# Mutating a minibinder against 3-isopropylmalate dehydratase

The target is the small subunit of 3-isopropylmalate dehydratase from Clostridia.

Target sequence: MVPIFRGKVWKFGDNVDTGQILPGQYLTLTDPHELAQHAMESIRPGFASLVQPGDLIVAGHNFGTGSSREHAAKALKYAGIAAVLAESIARIFFRNAFNIGMAAIPVKGISSMVTEGDWLEIDLHQGIVINLTTGRYISFAPLPSVMLAILAEGGIIPYTTKLLTQERGINV

Starting binder: NEDDEFMEEFEVDDLAEMWKNLFIGQKKEFGINKTDEEIKEIIEEIRKQYEGKPADDETLEEALKPFLDVLRNR

Predicted complex (target, then binder):
Amino acid sequence: MVPIFRGKVWKFGDNVDTGQILPGQYLTLTDPHELAQHAMESIRPGFASLVQPGDLIVAGHNFGTGSSREHAAKALKYAGIAAVLAESIARIFFRNAFNIGMAAIPVKGISSMVTEGDWLEIDLHQGIVINLTTGRYISFAPLPSVMLAILAEGGIIPYTTKLLTQERGINV
Amino acid sequence: NEDDEFMEEFEVDDLAEMWKNLFIGQKKEFGINKTDEEIKEIIEEIRKQYEGKPADDETLEEALKPFLDVLRNR
């Protein structure tokens, strides 16, 4: 069961691509914590030093376009971002985020109901976002149980490892 | 890429891509002795089996079985 998320919003506009999330010069770094230090540095200087664990991104249309590499999603997750909500999200970015245990959720109408610094609560099971600052809320299509399970295990590697353990009759 | 596909509904294709990348990238971890090309062919066969089917929980649960079979037939 994926827990309910609660966090402070960092708001961005449309067309935030993977190069804006993580500049290409850092793609040679292998340590996720080093990647995280450079998250959003080209469009939000100081982001990595100010993000608190559990913070959320809210963005507009076409979030995560560009490279198919996981570096941008890793940079956001290891900076402390628990989830990205956006008007639309590139399919490859969506997969990469869940692969490493970060939620990336298209929520139509999210941009107009959220201001930078607002606090949101997200229930992935029910498909509800509540703006705790304003009292407004919006629904989205709930994710399938397998995706919630992948997220709850922290990504696809630990999820698949757990499936193999359960298949061999070992309880965890 | 300005032509990137954007998420609308989750599909078996998404699982197939996620597991394809996992199997190729983690062959040693999971004991898989297949080539990248063999893995891609197996995943494509699974993808075709579920093409056009809705990605409700029942369908996705059934689709997990052939992915697990890849692990069994290392």

Every structure here, and every gain, loss or lack of change in stability, is computed rather than measured.

## F6L + M7T + L60Y

This candidate is predicted to destabilize the complex relative to the starting binder, which remains the parent, the design that mutations are made on. Binder Phe6 rests against target Asn62, Thr65, Ile89 and Ala90, whereas the smaller Leu6 only grazes that area. Binder Thr7 keeps the backbone hydrogen bond to target Ile89, and Tyr60 keeps the contacts of Leu60. Looser loop packing may contribute, but no mutation is isolated.

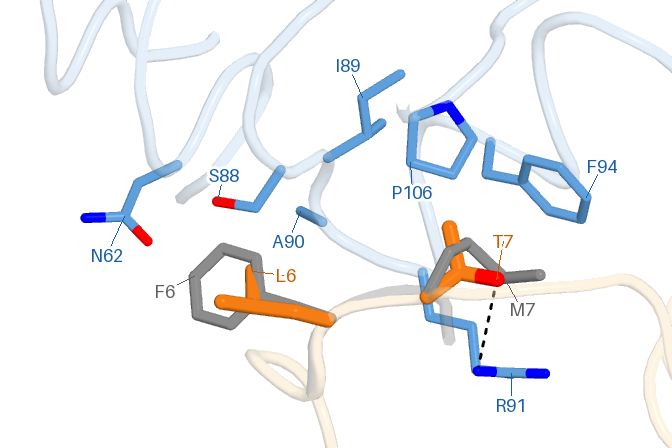
F6L and M7T near target Ile89, Ala90 and Arg91, with old side chains gray, new ones orange and target residues blue. Only one of the repeated predictions is pictured each time, with dashes for its possible hydrogen bonds; the discussion ignores those that don't recur across predictions.

## E5K + F6M + W19Y

Together these mutations are predicted to stabilize the complex, and the candidate becomes the parent. Binder Lys5 gives up a salt bridge to target Arg91 but keeps their backbone hydrogen bond. The flexible Met6 trades target Thr65 for Ser88. Binder Tyr19 loses tryptophan's packing against target Ile150 and Tyr159, yet still meets Ile156 and hydrogen-bonds to Thr160. These contacts do not readily explain the gain.

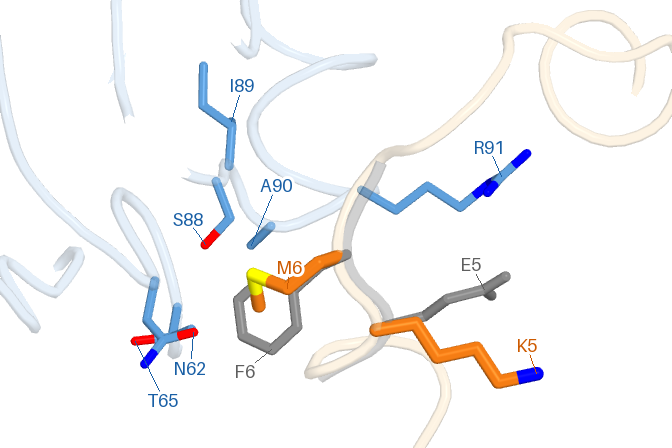
F6M and E5K beside target Asn62, Ser88 and Arg91.

## E2D + M7V + K65E

Predicted stability is essentially unchanged, so the parent stays. Binder Val7 reproduces the contacts of Met7 with target Ile89, Arg91, Phe94 and Pro106, suggesting that a smaller hydrophobic residue can serve. The shorter Asp2 loses a salt bridge to target Arg95, and binder Glu65 brings a like charge near target Glu167, with no evident net cost.

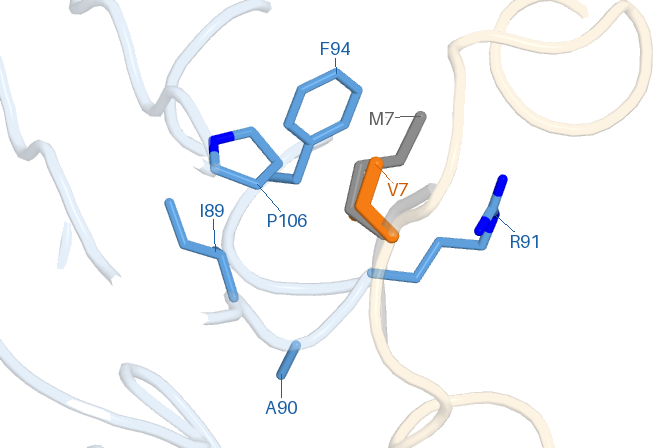
M7V among target Ile89, Arg91, Phe94 and Pro106.

## M6L + E8V + M18Q + L64V

This set is predicted to destabilize the complex and is dropped. Binder Gln18 keeps methionine's neighbors and adds hydrogen bonds to target Asn99 and the Arg95 backbone, though these may not repay the cost of taking an amide out of water. Binder Leu6 loses target Ile89 and Ala90, Val64 loses target Tyr159, and Val8 has no lasting contact. Reduced packing is therefore another possible cause.

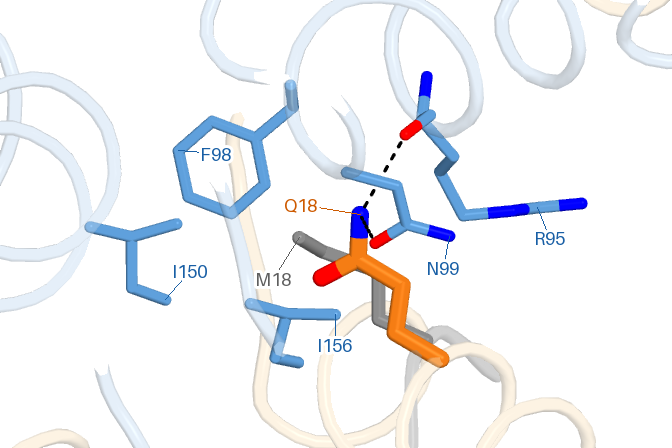
M18Q beside target Arg95, Asn99 and Ile156.

## E11D + E17Q + F30Y + L64F

Strong destabilization is predicted, and the parent is kept. Binder Phe30 lies against target Ile157, Thr160 and Leu164, but Tyr30 only skims them, perhaps because its hydroxyl fits this largely nonpolar surface poorly. Binder Asp11 and Gln17 retain their predecessors' contacts, and Phe64 adds target Leu163. The contact changes look modest for so large a loss.

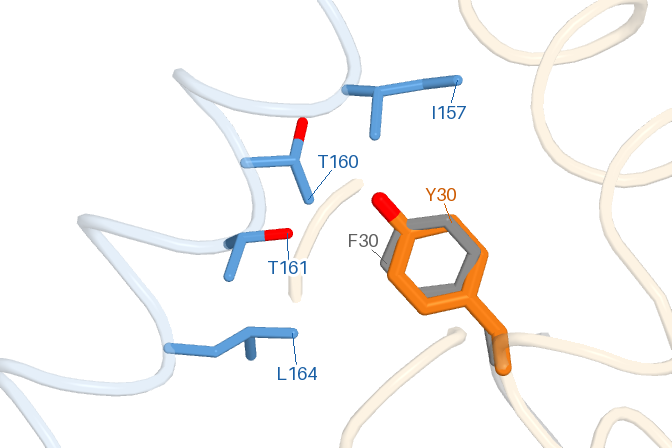
F30Y facing target Ile157, Thr160, Thr161 and Leu164.

## D3L + M6W + F10M + E17K

This candidate is also predicted to destabilize the complex greatly and is set aside. The binder's bulky Trp6 moves to target Arg91 and Phe94, while Lys5 and Met7 lose their backbone hydrogen bonds to target Arg91 and Ile89. Binder Met10 lacks phenylalanine's contact with target Phe94, and Leu3 leaves target Ile92. Binder Lys17 places a positive charge beside target Arg95, so repulsion may compound the disturbed loop.

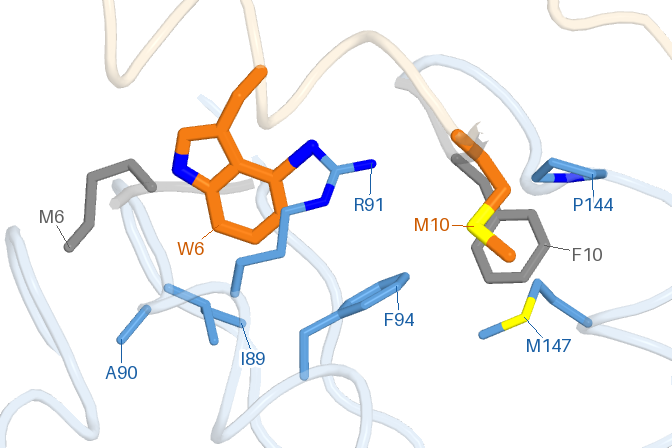
M6W and F10M near target Arg91, Phe94 and Met147, with the old binder laid onto the new pose.

## D14L + L15I + E17R + L64F

The prediction is a much less stable complex, so none of these is kept. Binder Leu14 cannot form aspartate's salt bridges to target Arg91 and Arg95, and binder Arg17 adds a like charge near the latter. Binder Ile15 reaches target Met147, but Phe64 disengages and Tyr19 loses target Ile156 and Thr160. Both charge pairing and helix packing appear to suffer.

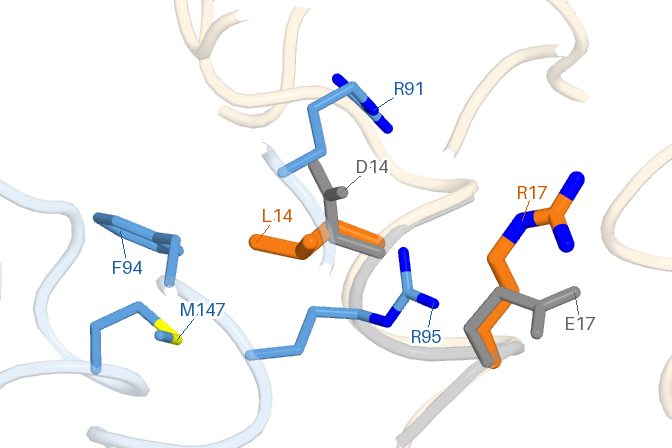
D14L and E17R beside target Arg91, Phe94 and Arg95.

## F10Q + L64Y + R72Q

These mutations are predicted to destabilize the complex severely and are discarded. The candidate cannot be placed reliably on the target, so its contacts are unknown. In the parent, Phe10 meets target Phe94, Pro144 and Met147, Leu64 meets target Val146 and Tyr159, and Arg72 pairs with target Glu167. Adding polarity at hydrophobic sites while removing a charge partner plausibly explains the loss.

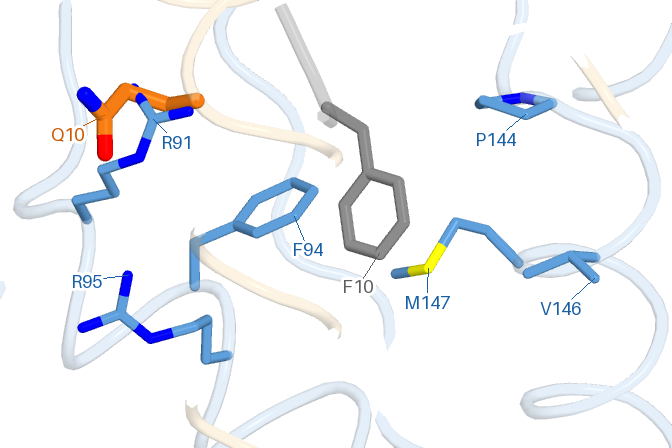
F10Q laid onto the parent's pose, near target Phe94, Pro144 and Met147.

## A16I + Q26N + P54E + L71I

This combination is predicted to stabilize the complex and is carried forward as the new parent. Binder Asn26 and Ile71 preserve contacts with target Ile157 and Leu164, respectively, while binder Ile16 and Glu54 make no lasting contact. Elsewhere, binder Asp13 gains a salt bridge to target Arg95, and binder Leu15 and Leu64 gain packing with target Val146 and Leu163, although Met18 loses target Ile156. The benefit may be indirect, through a subtle settling of the helices.

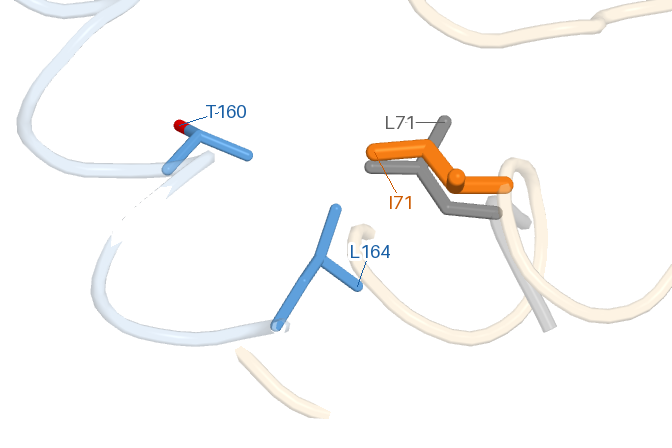
L71I near target Thr160 and Leu164.

## M6L + F10I + D14Q

Against the new parent, the predicted destabilization is large, and the candidate is dropped. Binder Leu6 keeps methionine's partners, while Ile10 trades target Pro144 for Pro106 and Leu143. The neutral Gln14 hydrogen-bonds to target Arg95 in place of salt bridges to Arg91 and Arg95, and binder Asp13 loses its bridge too. As with D14L, weaker charge pairing is a reasonable suspect.

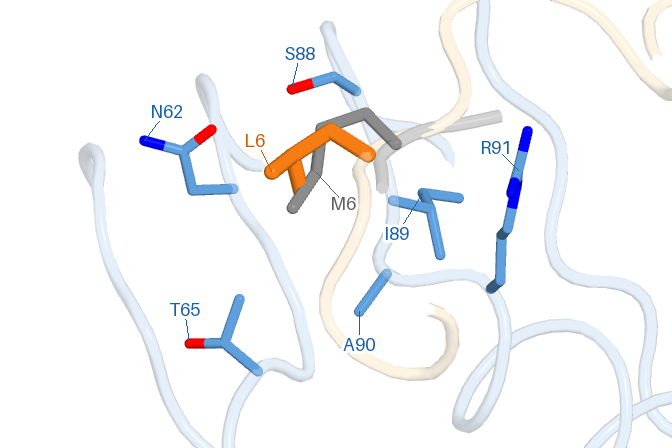
M6L beside target Asn62, Ser88, Ile89 and Ala90.

## K20E + T59I + A63L

The predicted effect is neutral, and the parent stands. None of these binder positions holds a target contact before or after mutation. Elsewhere, binder Met18 regains target Ile156 while binder Glu2 and Asp13 lose salt bridges to target Arg95, changes that may be minor or may cancel.

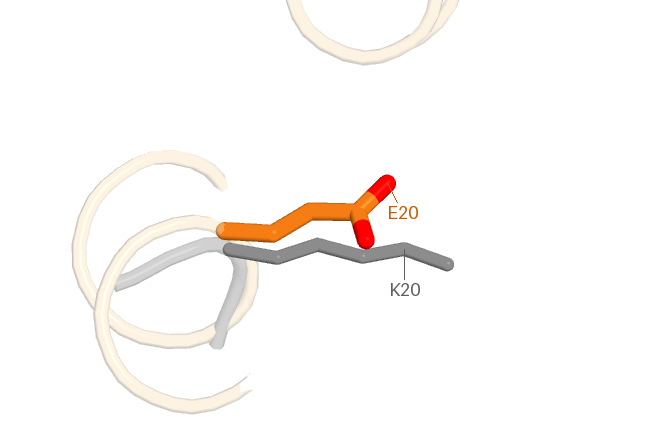
K20E, with no target residue close enough to draw.

## M7D + E11D + E29I

This candidate is predicted to destabilize the complex and is not kept. Binder Asp7 loses methionine's packing against target Arg91 and Phe94, along with the backbone hydrogen bond to Ile89. A short, charged side chain probably suits this partly hydrophobic site poorly. Binder Asp11 still pairs with target Arg91, and Ile29, like Glu29, only brushes target Ile157.

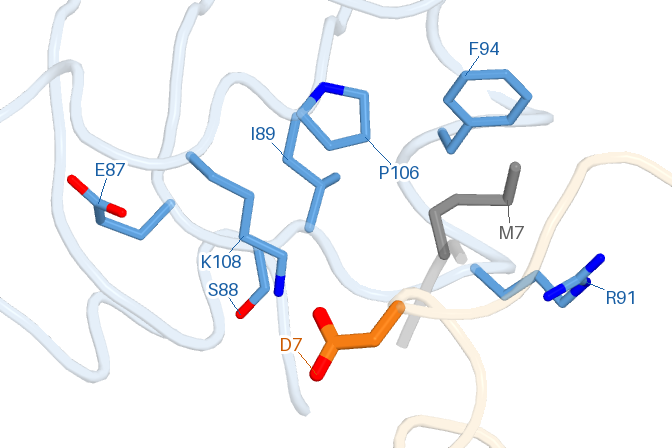
M7D near target Ser88, Ile89, Phe94 and Lys108.

## D3L + M7L + L22H + F30H

A sharp fall in stability is predicted, leaving the parent in place. The binder shifts: its Leu3 moves onto the target residues that Met7 held, and its Leu7 loses the backbone bond to target Ile89. Binder His22 leaves target Thr160 and hydrogen-bonds to target Glu70, while His30 retains only target Ile157. The more polar histidines may be poor substitutes on this hydrophobic helix face.

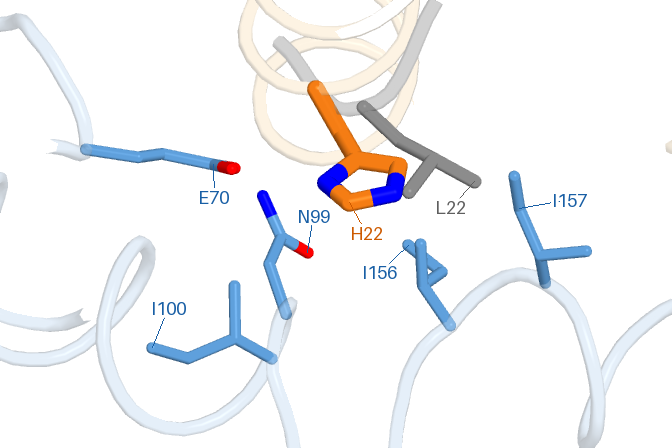
L22H near target Glu70, Asn99 and Ile157, with the old binder laid onto the new pose.

## D3F + M6E + E61Y

These mutations are predicted to leave stability about the same and are not adopted. Binder Phe3 keeps target Ile92 and adds target Gly66, Ser67 and Ser68, while binder Tyr61 settles against target Ser145 and Val146. Binder Glu6 gives up much of methionine's packing but hydrogen-bonds to target Ser88. Gains and losses may offset each other.

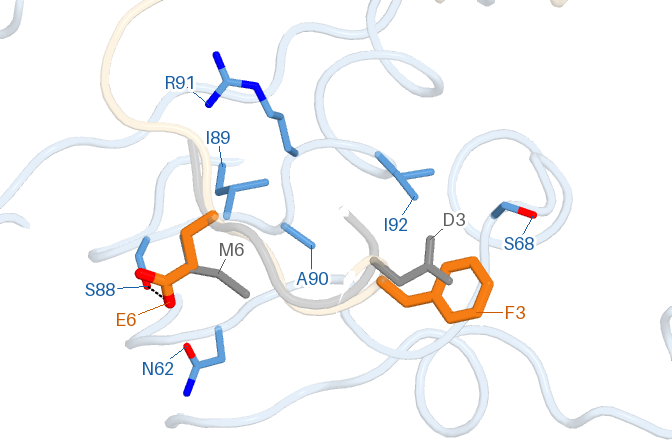
M6E and D3F near target Ser68, Ser88 and Ile92.

## K5R + E8R + M18N

The complex is predicted to be strongly destabilized, so the parent is retained. The binder changes position, Arg5 loses the backbone bond to target Arg91, and Arg8 finds no partner. Extra positive charge may be unwelcome near the target's arginines. Binder Asn18 hydrogen-bonds to target Asn99 but lacks methionine's packing against target Arg95, Asn99 and Met147.

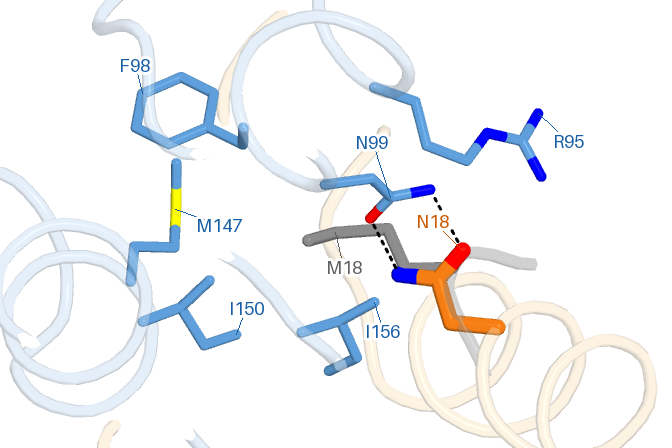
M18N among target Arg95, Asn99 and Met147.

## E2Y + E8W + Y19W + E61P

This candidate is predicted to destabilize the complex greatly and is discarded. Binder Trp19 keeps tyrosine's contacts with target Ile156 and Thr160, so the cause may lie elsewhere. Binder Tyr2 loses the salt bridge to target Arg95, binder Trp8 and Pro61 lose marginal contacts, and the loop sheds others as the binder moves. Proline, lacking a backbone amide hydrogen, could also distort the third helix.

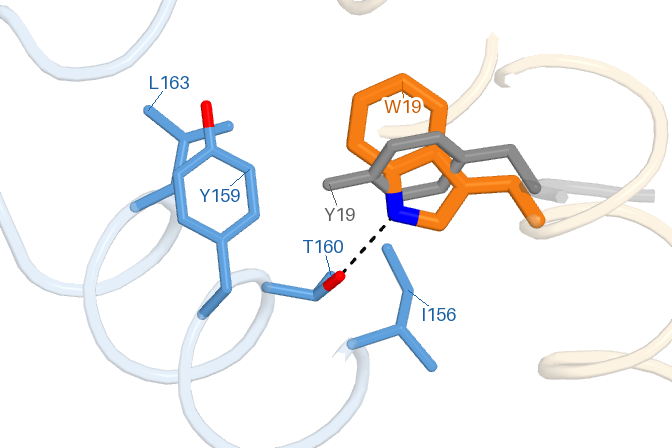
Y19W beside target Ile156, Tyr159 and Thr160.

## What the predictions favor

The best design overall carries E5K + F6M + A16I + W19Y + Q26N + P54E + L71I. Its interface is modelled with confidence, and it is predicted to form a more stable complex than the starting binder.

Final sequence: NEDDKMMEEFEVDDLIEMYKNLFIGNKKEFGINKTDEEIKEIIEEIRKQYEGKEADDETLEEALKPFLDVIRNR

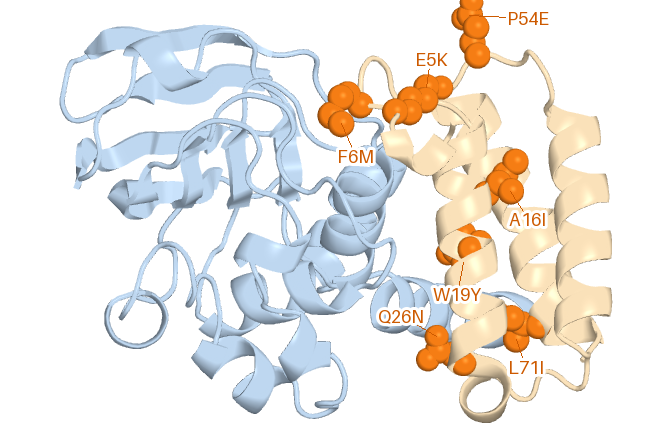
The final complex, with the target pale blue, the binder pale orange and side chains that differ from the start as orange spheres.

Because mutations always come in groups, preferences at single positions are inferences. In the binder's opening loop, the predictions favor backbone hydrogen bonds from positions 5 and 7 to target Arg91 and Ile89. Methionine or valine suits position 7, whereas threonine, aspartate and leucine appear only in less stable candidates. Position 6 accommodates methionine, and glutamate in one combination, while leucine and tryptophan accompany losses.

Around target Arg91 and Arg95, the predictions favor acidic binder residues, especially Asp14, with Glu11 and Glu17 alongside. On the hydrophobic surface formed by target Phe94 and the stretch from Pro144 to Leu164, they favor binder Phe10, Met18, Leu22, Phe30 and Leu64, plus an aromatic hydrogen-bond donor at position 19 for target Thr160. They argue against neutralizing Asp14, placing a positive charge at 17, making those hydrophobic residues more polar, or changing the size of Leu64.